The target is a tRNA-binding protein from Alphaproteobacteria.

Target sequence: MRDSPFQVAPMTSSSKLSTSSNPTTVSYDDFQKLDVRVGTIVEAAPFPEARRPALKLLIDFGGDIGRKKSSAQITRNYQPEALVGRQVLAVVNFPPRQIGPMMSEVLTLGVPDADGEVILISPDRAVPDGGRLY

Starting minibinder sequence: GDRYLLVIDYFLDFLREEAPEDKAYIKFESKQMDKIRNAKSKEEKLKLFNDAADDFHNWFMGDDYSPDYDEEDEREVRRFVRQLKDYFKKYLNQ

This is the structural model for those sequences.
Amino acid sequence: MRDSPFQVAPMTSSSKLSTSSNPTTVSYDDFQKLDVRVGTIVEAAPFPEARRPALKLLIDFGGDIGRKKSSAQITRNYQPEALVGRQVLAVVNFPPRQIGPMMSEVLTLGVPDADGEVILISPDRAVPDGGRLY
Amino acid sequence: GDRYLLVIDYFLDFLREEAPEDKAYIKFESKQMDKIRNAKSKEEKLKLFNDAADDFHNWFMGDDYSPDYDEEDEREVRRFVRQLKDYFKKYLNQ
């Protein structure tokens, strides 16, 4: 990294995970703080500005929630054209985050496969959009 | 000229040095820096720079809360972004 013309301490990359000594249990009230909803992917596209390989998603949650944008690191297991019409679960009550030209509004949920790559979470059959996880 | 340009140049050089493979993102931030150069007021320049720096924080940490989330990385990025914003504001007022 070039020497700065002003005093900015350089960033260092860290692989160290933050660990908490907090209890591993949570309350039902804690669980309810997250608003997790079912939505249908209506658009999916590459997100070349993302730091890690990702897709941009537009997800329709119906009702008052409507359509929301998400980025998701799902390029290993999913092609954009195969995602349209798929239902997913997403957290809808995090603060939005601007990432390049995209405002990411919801967190699309997944779990790691055997290789650590994301598999999306979906209902096992079609349900109304906007259904809340309980 | 304008000393705030030193902060813009530093930030773009940092991206090119530390993340050379992220060409689309570097192009995006370069365009944001051009908007700052062309903005007509100090207030607009400051807002645009703060937005671009916050964008960097979000870009670095990722677009989901993945299993590789690292709180120490988040703290370091937040410190870096705060320092950039402070120097930009300082130089903008000189």
């Amino acid at each position: 990294m070039r020497d700065s013309p002003f005093q900015v301490a350089p960033m260092t990359s860290s692989s160290k995970l933050s660990t908490s000594s907090n209890p591993t249990t949570v309350s039902y009230d804690d669980f309810q703080k997250l608003d997790v909803r079912v939505g249908t992917i209506v658009e999916a596209a590459p997100f070349p500005e993302a730091r890690r390989p990702a897709l941009k998603l537009l997800i329709d949650f119906g009702g008052d929630i409507g359509r929301k944008k998400s980025s998701a690191q799902i390029t290993r297991n999913y092609q954009p054209e195969a995602l349209v019409g798929r239902q997913v679960l997403a957290v809808v009550n995090f603060p939005p985050r601007q990432i390049g030209p995209m405002m990411s509004e919801v967190l699309t949920l997944g779990v790691p496969d055997a290789d650590g790559e994301v598999i999306l979470i979906s209902p096992d059959r079609a349900v109304p959009d906007g259904g809340r996880l309980y | 000229g304008d000393r705030y340009l030193l902060v813009i140049d530093y930030f773009l050089d940092f991206l090119r040095e530390e993340a050379p493979e992220d060409k689309a993102y570097i192009k995006f931030e370069s365009k944001q820096m051009d908007k700052i150069r062309n903005a007509k007021s100090k207030e607009e320049k400051l807002k645009l720079f703060n937005d671009a720096a916050d964008d960097f924080h979000n870009w670095f940490m990722g677009d989901d809360y993945s299993p590789d989330y690292d709180e120490e990385d988040e703290r370091e990025v937040r410190r870096f972004v705060r320092q950039l914003k402070d120097y930009f504001k300082k130089y903008l007022n000189q």

The structures and binding effects described here all come from computation, and none has been measured.

## Mutant 1: Leu6 and Trp59

Introducing Leu6→Met + Trp59→Ala into the binder lowers its predicted affinity for the target. The change in helix 1 is conservative, while helix 3 loses an entire indole ring. Neither the starting design nor this mutant can be placed reliably on the target, so contacts cannot explain the drop. The start remains the running best.

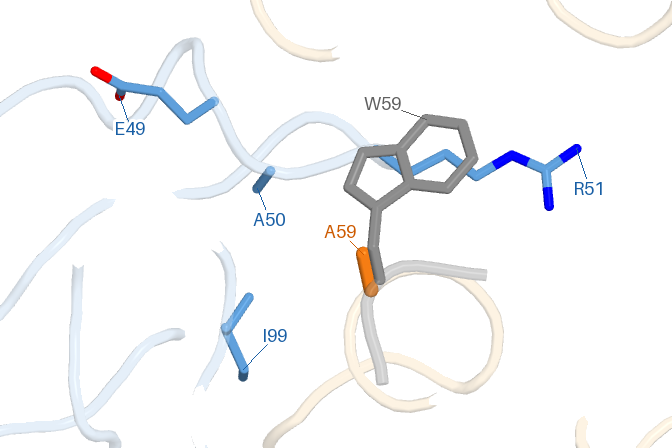
Trp59→Ala, with the old side chain in gray, the new one in orange, and target residues Glu49, Ala50, Arg51 and Ile99 in blue. Each close-up shows one of several predicted models, with close polar atoms joined by dashes; the text follows the consensus of the predictions, so the two can differ.

## Mutant 2: Tyr25

If the binder undergoes Tyr25→His, its complex with the target is expected to form less readily. Helix 2 keeps an aromatic ring here, though a smaller and more polar one. The docking is too uncertain to say what either ring touches, and the tyrosine stays.

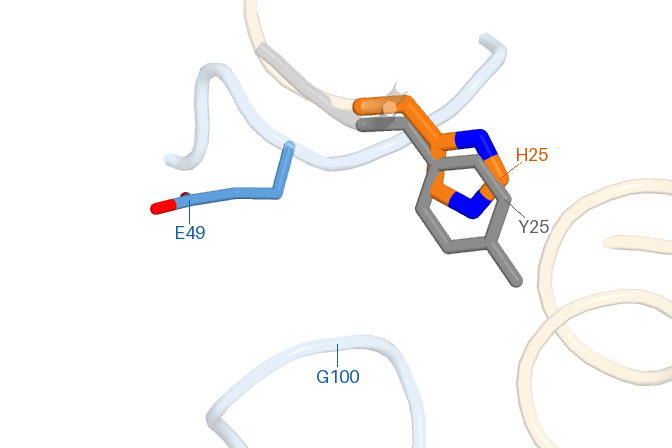
Tyr25→His, shown with target Glu49 and Gly100.

## Mutant 3: Phe28

For Phe28→Gly, predicted binding is down. Glycine removes a hydrophobic side chain from helix 2 and is a poor helix former. Either effect could matter, but there is no trustworthy complex to check them against. The mutation is dropped.

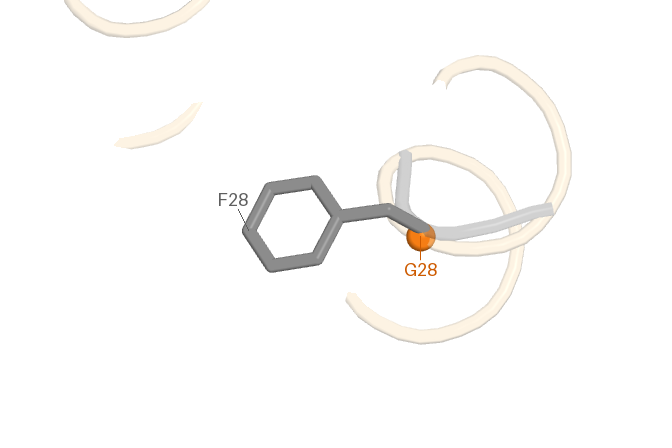
Phe28→Gly, with the old binder laid onto the new pose and no target residue close enough to draw.

## Mutant 4: Asp22 and Tyr65

The mutant Asp22→Ser + Tyr65→Gly is computed to be affinity-reducing. Both positions lie in binder loops, one losing a charge and the other a ring. With the binding mode unresolved and the mutations made together, neither can be blamed individually. The running best is unchanged.

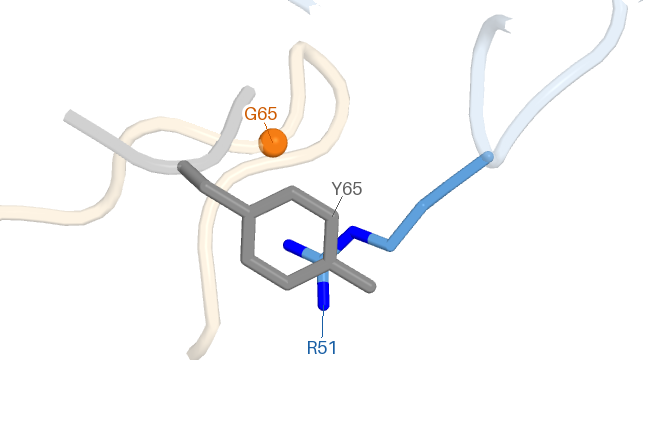
Tyr65→Gly near target Arg51, with the old binder superposed on the new pose.

## Mutant 5: Val7

The calculations indicate that Val7→Lys disfavors complex formation. A compact hydrophobic side chain in helix 1 becomes long and positively charged. That would be costly in a buried position, although the uncertain placement leaves this a guess. Valine is retained.

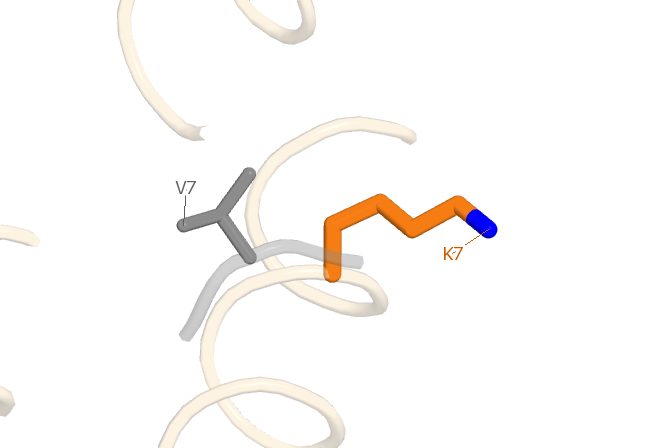
Val7→Lys, with the old binder overlaid on the new pose and no target residue within drawing range.

## Mutant 6: Tyr25 and Asp63

Introducing Tyr25→Gln + Asp63→Tyr lowers the binder's modelled affinity. Helix 2 trades a ring for an amide, and the loop after helix 3 trades a small carboxylate for a bulky ring. No dependable contacts are available to separate these effects, and neither mutation is kept.

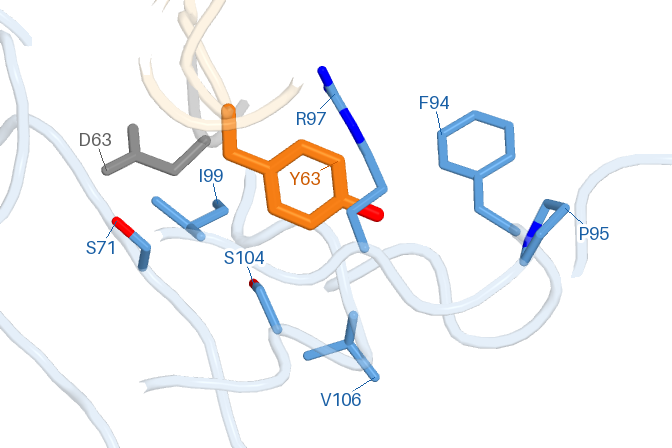
Asp63→Tyr among target residues including Ser71, Phe94, Arg97, Ile99 and Ser104.

## Mutant 7: Asp55 and Gly62

With Asp55→Tyr + Gly62→Arg, the complex is predicted to form less readily. Both mutations add bulk and make the binder less negative, one in helix 3 and one in the following loop, where losing glycine also restricts the backbone. The pose remains too doubtful to show a cause, and the pair is set aside.

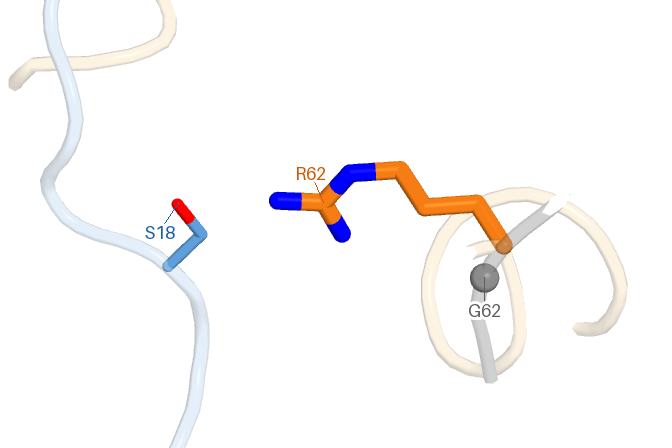
Gly62→Arg near target Ser18, with the old binder laid onto the new pose.

## Mutant 8: Phe56 and Glu71

The prediction for Phe56→Arg + Glu71→Thr is that binding goes down. Arginine puts a charge where helix 3 has a hydrophobic ring, and threonine brings a β-branched side chain into helix 4. Again there is no well-defined interface to interpret, and the starting design stands.

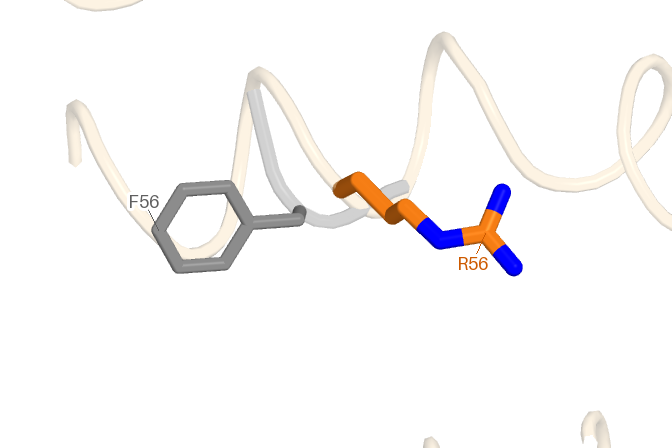
Phe56→Arg, with the old binder superposed on the new pose and no target residue near enough to show.

## Mutant 9: Tyr10 and Asp63

Tyr10→Val + Asp63→Lys is classed as affinity-reducing in the prediction. Helix 1 loses an aromatic side chain, and the charge at loop position 63 is reversed. How either version sits on the target is unclear, so the reason stays open. Both mutations are discarded.

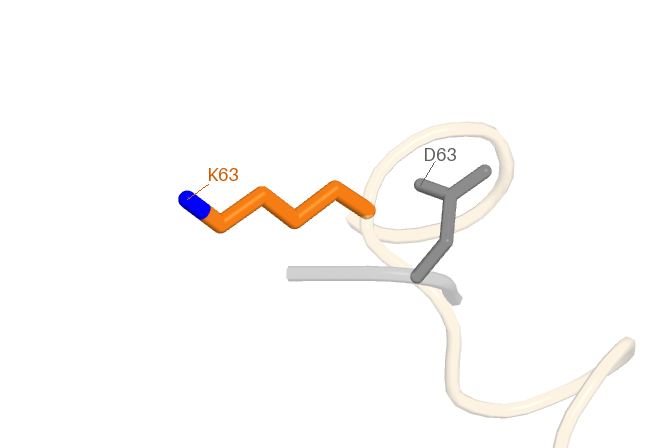
Asp63→Lys, with the old binder overlaid on the new pose and no target residue close enough to appear.

## Mutant 10: Leu6 and Asn58

By calculation, Leu6→Trp + Asn58→Met disfavors the complex. Helix 1 gains a much larger side chain, while helix 3 loses an amide that can both donate and accept hydrogen bonds. The docking is too unreliable to assign the loss, and the start is still the running best.

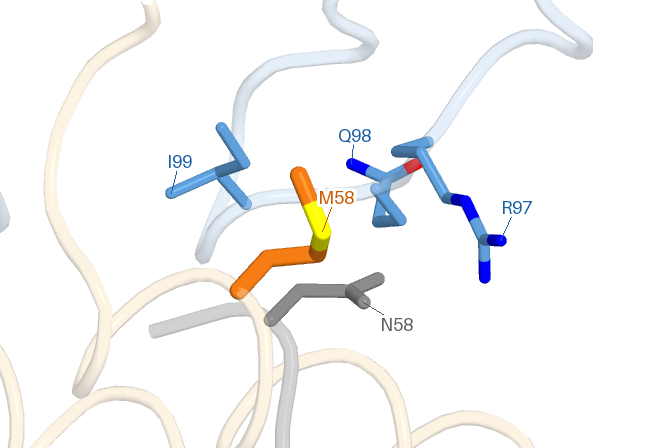
Asn58→Met beside target Arg97, Gln98 and Ile99.

## Mutant 11: Asp64

Introducing Asp64→Tyr into the binder greatly raises its predicted affinity. The complex now has a credible pose, in which Tyr64, in the loop after helix 3, lies against target Arg97. The old aspartate has no reliable contacts to compare.

An acid might seem the natural partner for arginine, but an aromatic ring can cover its flat guanidinium group or its aliphatic stem, and is cheaper to remove from water. That plausibly helps seat the loop. Since this is the only mutation, the gain is its own, and the mutant becomes the running best.

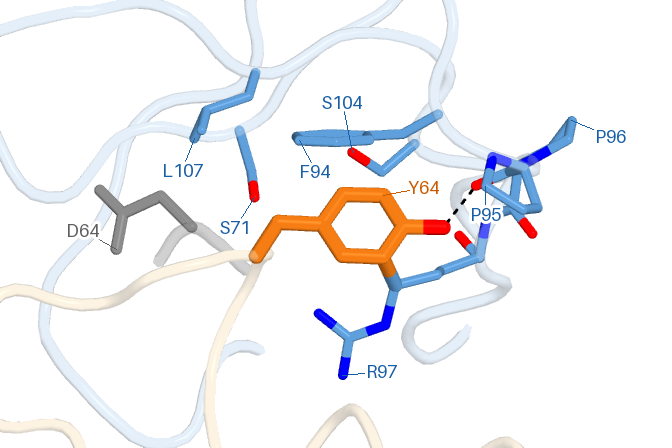
Asp64→Tyr among target residues including Phe94, Pro95, Arg97 and Leu107.

## Mutant 12: Phe28 and Asp55

If the binder also takes on Phe28→Tyr + Asp55→Asn, the complex is expected to form far more readily. In helix 2, Phe28 rests on target Gly100 and Pro101; tyrosine preserves that packing and adds a hydrogen bond to the Gly100 backbone. In helix 3, Asn55 keeps the aspartate's hydrogen bond to the backbone of the same glycine and now packs against it too.

This target loop offers mostly backbone, which probably suits a hydroxyl and a neutral amide, though their shares of the gain cannot be separated. The improvement comes despite binder Tyr10 leaving target Met1 and binder Gln83 leaving target Val8. Both mutations join Tyr64 in the running best.

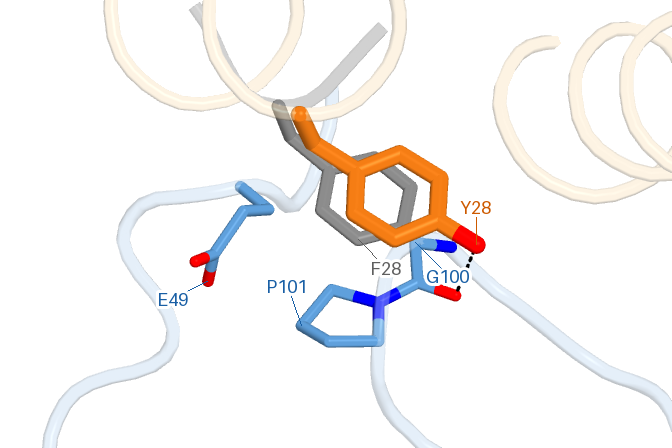
Phe28→Tyr with target Glu49, Gly100 and Pro101.

## Mutant 13: Phe56 and Phe60

For Phe56→Asn + Phe60→Tyr, predicted binding is essentially flat. Both positions are in helix 3. Phe56 packs against target Met11, whereas asparagine finds no lasting partner. Tyr60 keeps the phenylalanine's packing on target Arg51 and the hydrogen bond from its own backbone to that residue, and it also reaches Met11. One ring may therefore be covering the methionine in place of the other. The pair is not carried forward.

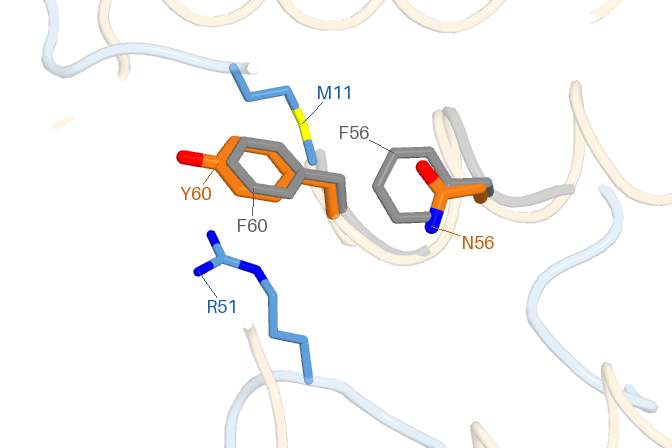
Phe56→Asn + Phe60→Tyr beside target Met11 and Arg51.

## Mutant 14: Asn58

Asn58→Leu is computed to be strongly affinity-reducing. From helix 3, the asparagine packs against target Arg97 and Gln98 and hydrogen-bonds to Arg97 and to the backbone of Gln98. Leucine is similar in size but has no polar side-chain atoms, and it retains only the packing on Arg97.

Other contacts change too. Binder Asp63 loses its hydrogen bonds to target Ser71 and Ser104, and binder Tyr25 comes off target Glu49. Binder Asn55 picks up a bond to the Gln98 backbone, evidently without making up the loss. The amide at 58 seems to help hold this region in register with the target strand, and it stays.

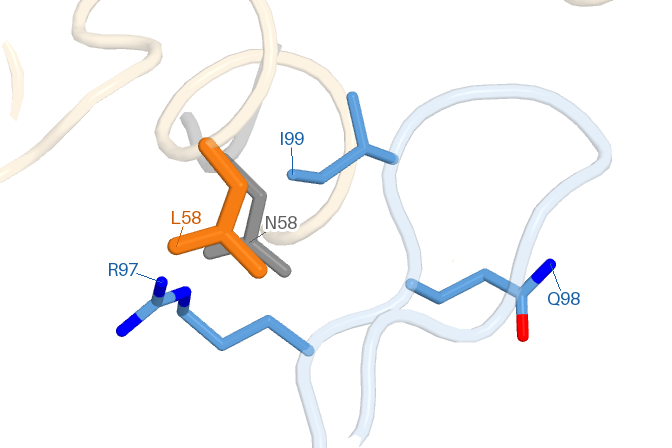
Asn58→Leu against target Arg97, Gln98 and Ile99.

## Mutant 15: Asp73 and Glu76

The calculations find Asp73→Glu + Glu76→Gln roughly neutral toward complex formation. In helix 4, Asp73 hydrogen-bonds to the backbone of target Ser14, and Glu76 to target Thr12. Both bonds disappear, with Glu73 only grazing Ser14 and Gln76 brushing target Met11 and Thr12. Meanwhile binder Gln83 regains target Val8. The lost bonds may be worth little more than bonds to water, or the regained packing may offset them. The running best is unchanged.

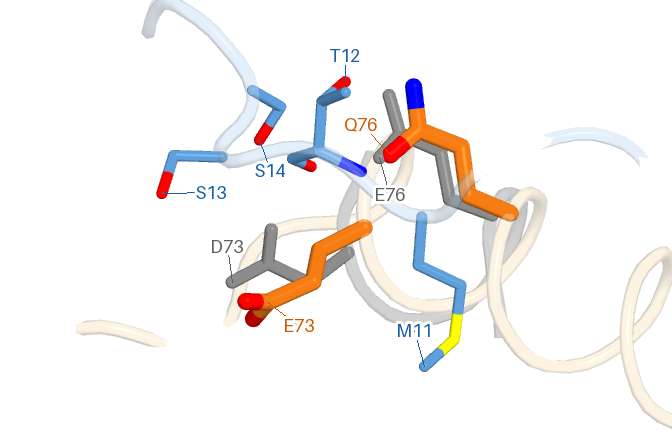
Asp73→Glu + Glu76→Gln alongside target Met11, Thr12, Ser13 and Ser14.

## Mutant 16: Pro67

Introducing Pro67→Trp leaves predicted affinity about where it is. The proline, in the loop before helix 4, makes only glancing contact with target Gln73 and Val118. The much larger tryptophan merely skims target Gly116, and binder Tyr25 loses its packing on target Glu49. The indole apparently finds no pocket to fill, and it is not kept.

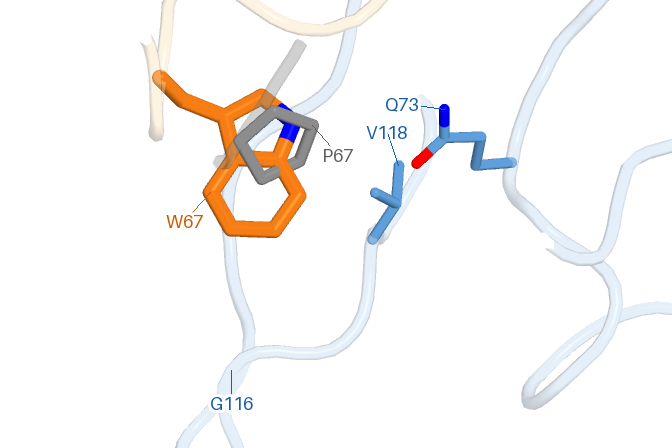
Pro67→Trp with target Gln73, Gly116 and Val118.

## Mutant 17: Ala24 and Arg79

With Ala24→Lys + Arg79→Glu, the complex is expected to form about as readily. In helix 2, lysine lies against target Pro48 and Glu49 just as alanine does, without forming a salt bridge to the glutamate. Position 79, in helix 4, has no persistent target contact with either charge.

The pose does shift. Binder Val7 and Tyr10 release target Phe6, while binder Phe14 and Phe80 take it up and Phe14 also meets target Pro5. Binder Tyr25 again leaves Glu49. This looks like an even exchange of packing, and neither mutation is adopted.

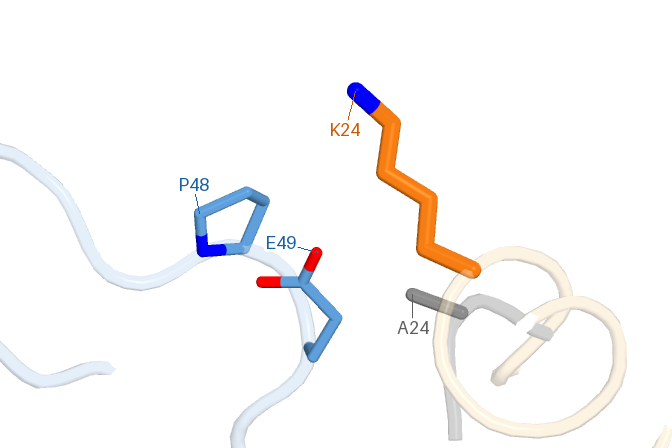
Ala24→Lys beside target Pro48 and Glu49.

## Mutant 18: Glu72

The computed call for Glu72→His is that binding stays about level. The glutamate in helix 4 has no stable partner on the target, whereas histidine hydrogen-bonds to target Thr12 and rests against Ser14. Binder Arg79 also gains hydrogen bonds to the backbone of target Ala9 and Pro10, while binder Tyr25 loses target Glu49.

The added contacts bring no clear benefit. As in mutant 15, polar contacts along this stretch of the target seem to count for little, perhaps because water competes for them. Glu72 is retained.

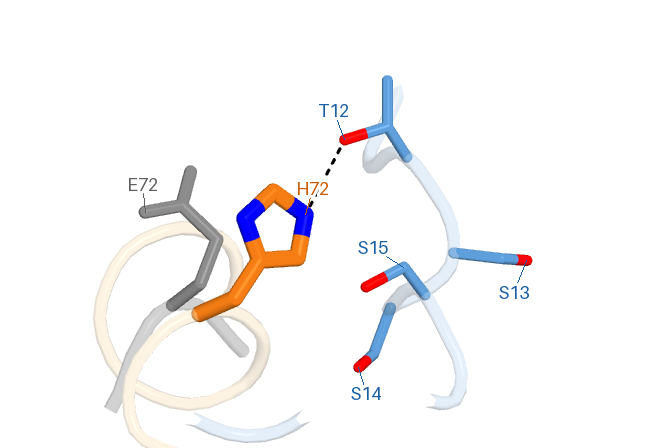
Glu72→His alongside target Thr12, Ser13, Ser14 and Ser15.

## Mutant 19: Tyr10 and Tyr65

The calculations indicate that Tyr10→Gln + Tyr65→Gly favors complex formation. In helix 1, Tyr10 packs against target Ser4, Phe6 and Val8, and glutamine keeps only Phe6. In the loop after helix 3, Tyr65 lies on target Phe94 and Leu107, while glycine scarcely reaches Leu107.

Both sites lose contact, so the explanation may lie in the accompanying shift of pose. Binder Leu6 now meets target Met1, and binder Phe11 and Phe14 close on target Phe6. In exchange, binder Val7 leaves Phe6 and binder Asn58 loses its hydrogen bond to target Arg97. Removing the rings may let helix 1 settle better against the target's N-terminal segment.

Neither mutation can be credited alone. Tyr65→Gly also appears in the unfavorable mutant 4, with a different partner and background, so context may matter. The pair is carried into the running best.

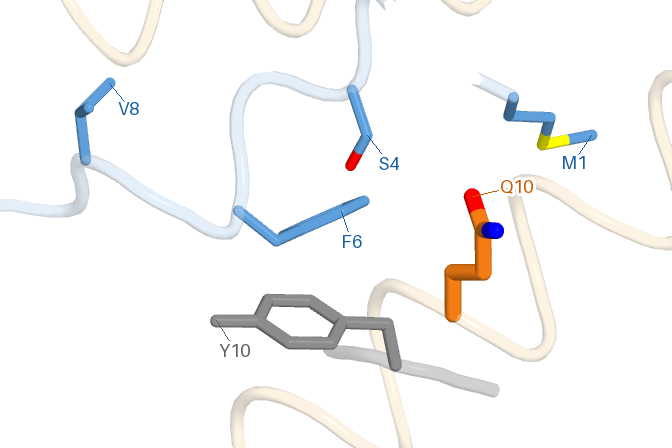
Tyr10→Gln with target Met1, Ser4, Phe6 and Val8.

## The overall best

Mutant 19 is the best design of the series. It carries Tyr10→Gln + Phe28→Tyr + Asp55→Asn + Asp64→Tyr + Tyr65→Gly, has a confidently modelled interface, and is predicted to bind far better than the start.

Final sequence: GDRYLLVIDQFLDFLREEAPEDKAYIKYESKQMDKIRNAKSKEEKLKLFNDAADNFHNWFMGDYGSPDYDEEDEREVRRFVRQLKDYFKKYLNQ

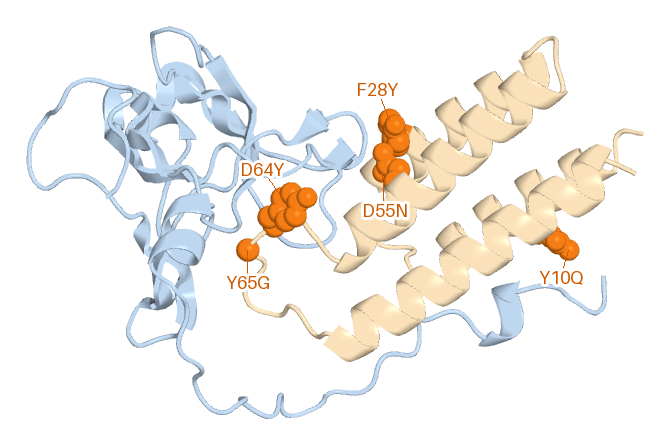
The whole final complex, with the target in pale blue, the binder in pale orange, and side chains that differ from the start as orange spheres.

## What this target wants from a binder

The clearest predicted preferences lie along target residues Phe94 to Pro101. Tyrosine is favored over aspartate at binder position 64, where in the final model it packs against target Phe94, Arg97 and Leu107 and hydrogen-bonds to the Pro95 backbone. Position 58 favors asparagine over leucine, probably for its bond to the backbone of target Gln98, which persists after the bond to Arg97 is gone. Binder Tyr28 and Asn55 are favored as a pair, offering neutral hydrogen-bonding groups to the backbone of target Gly100. Binder Asp63 bonds to target Ser71 and Ser104, so a small acid looks appropriate, though its unfavorable replacements come only in double mutants with uncertain poses.

Elsewhere, the modelled interface relies largely on hydrophobic side chains. Binder Phe11, Phe14, Phe80, Leu84 and Tyr87 gather around target Phe6, while binder Leu6, Val7 and Tyr91 cover target Met1. Binder Phe56, Trp59 and Phe60 meet target Met11, and the latter two also pack on target Arg51. Salt bridges join binder Asp68 to target Arg52 and binder Lys90 to target Asp3, but no mutant tests their value.

The predictions argue against a hydrophobic replacement for the amide at binder position 58 and, with less structural support, against glycine at 28, lysine at 7 or histidine at 25. They show little return from bulk at 67, or from extra hydrogen bonds between helix 4 and the target near Thr12. They favor a binder that gives the target's N-terminal segment a hydrophobic surface, lays an aromatic ring against target Arg97, and meets the neighboring backbone with well-placed amides and a hydroxyl.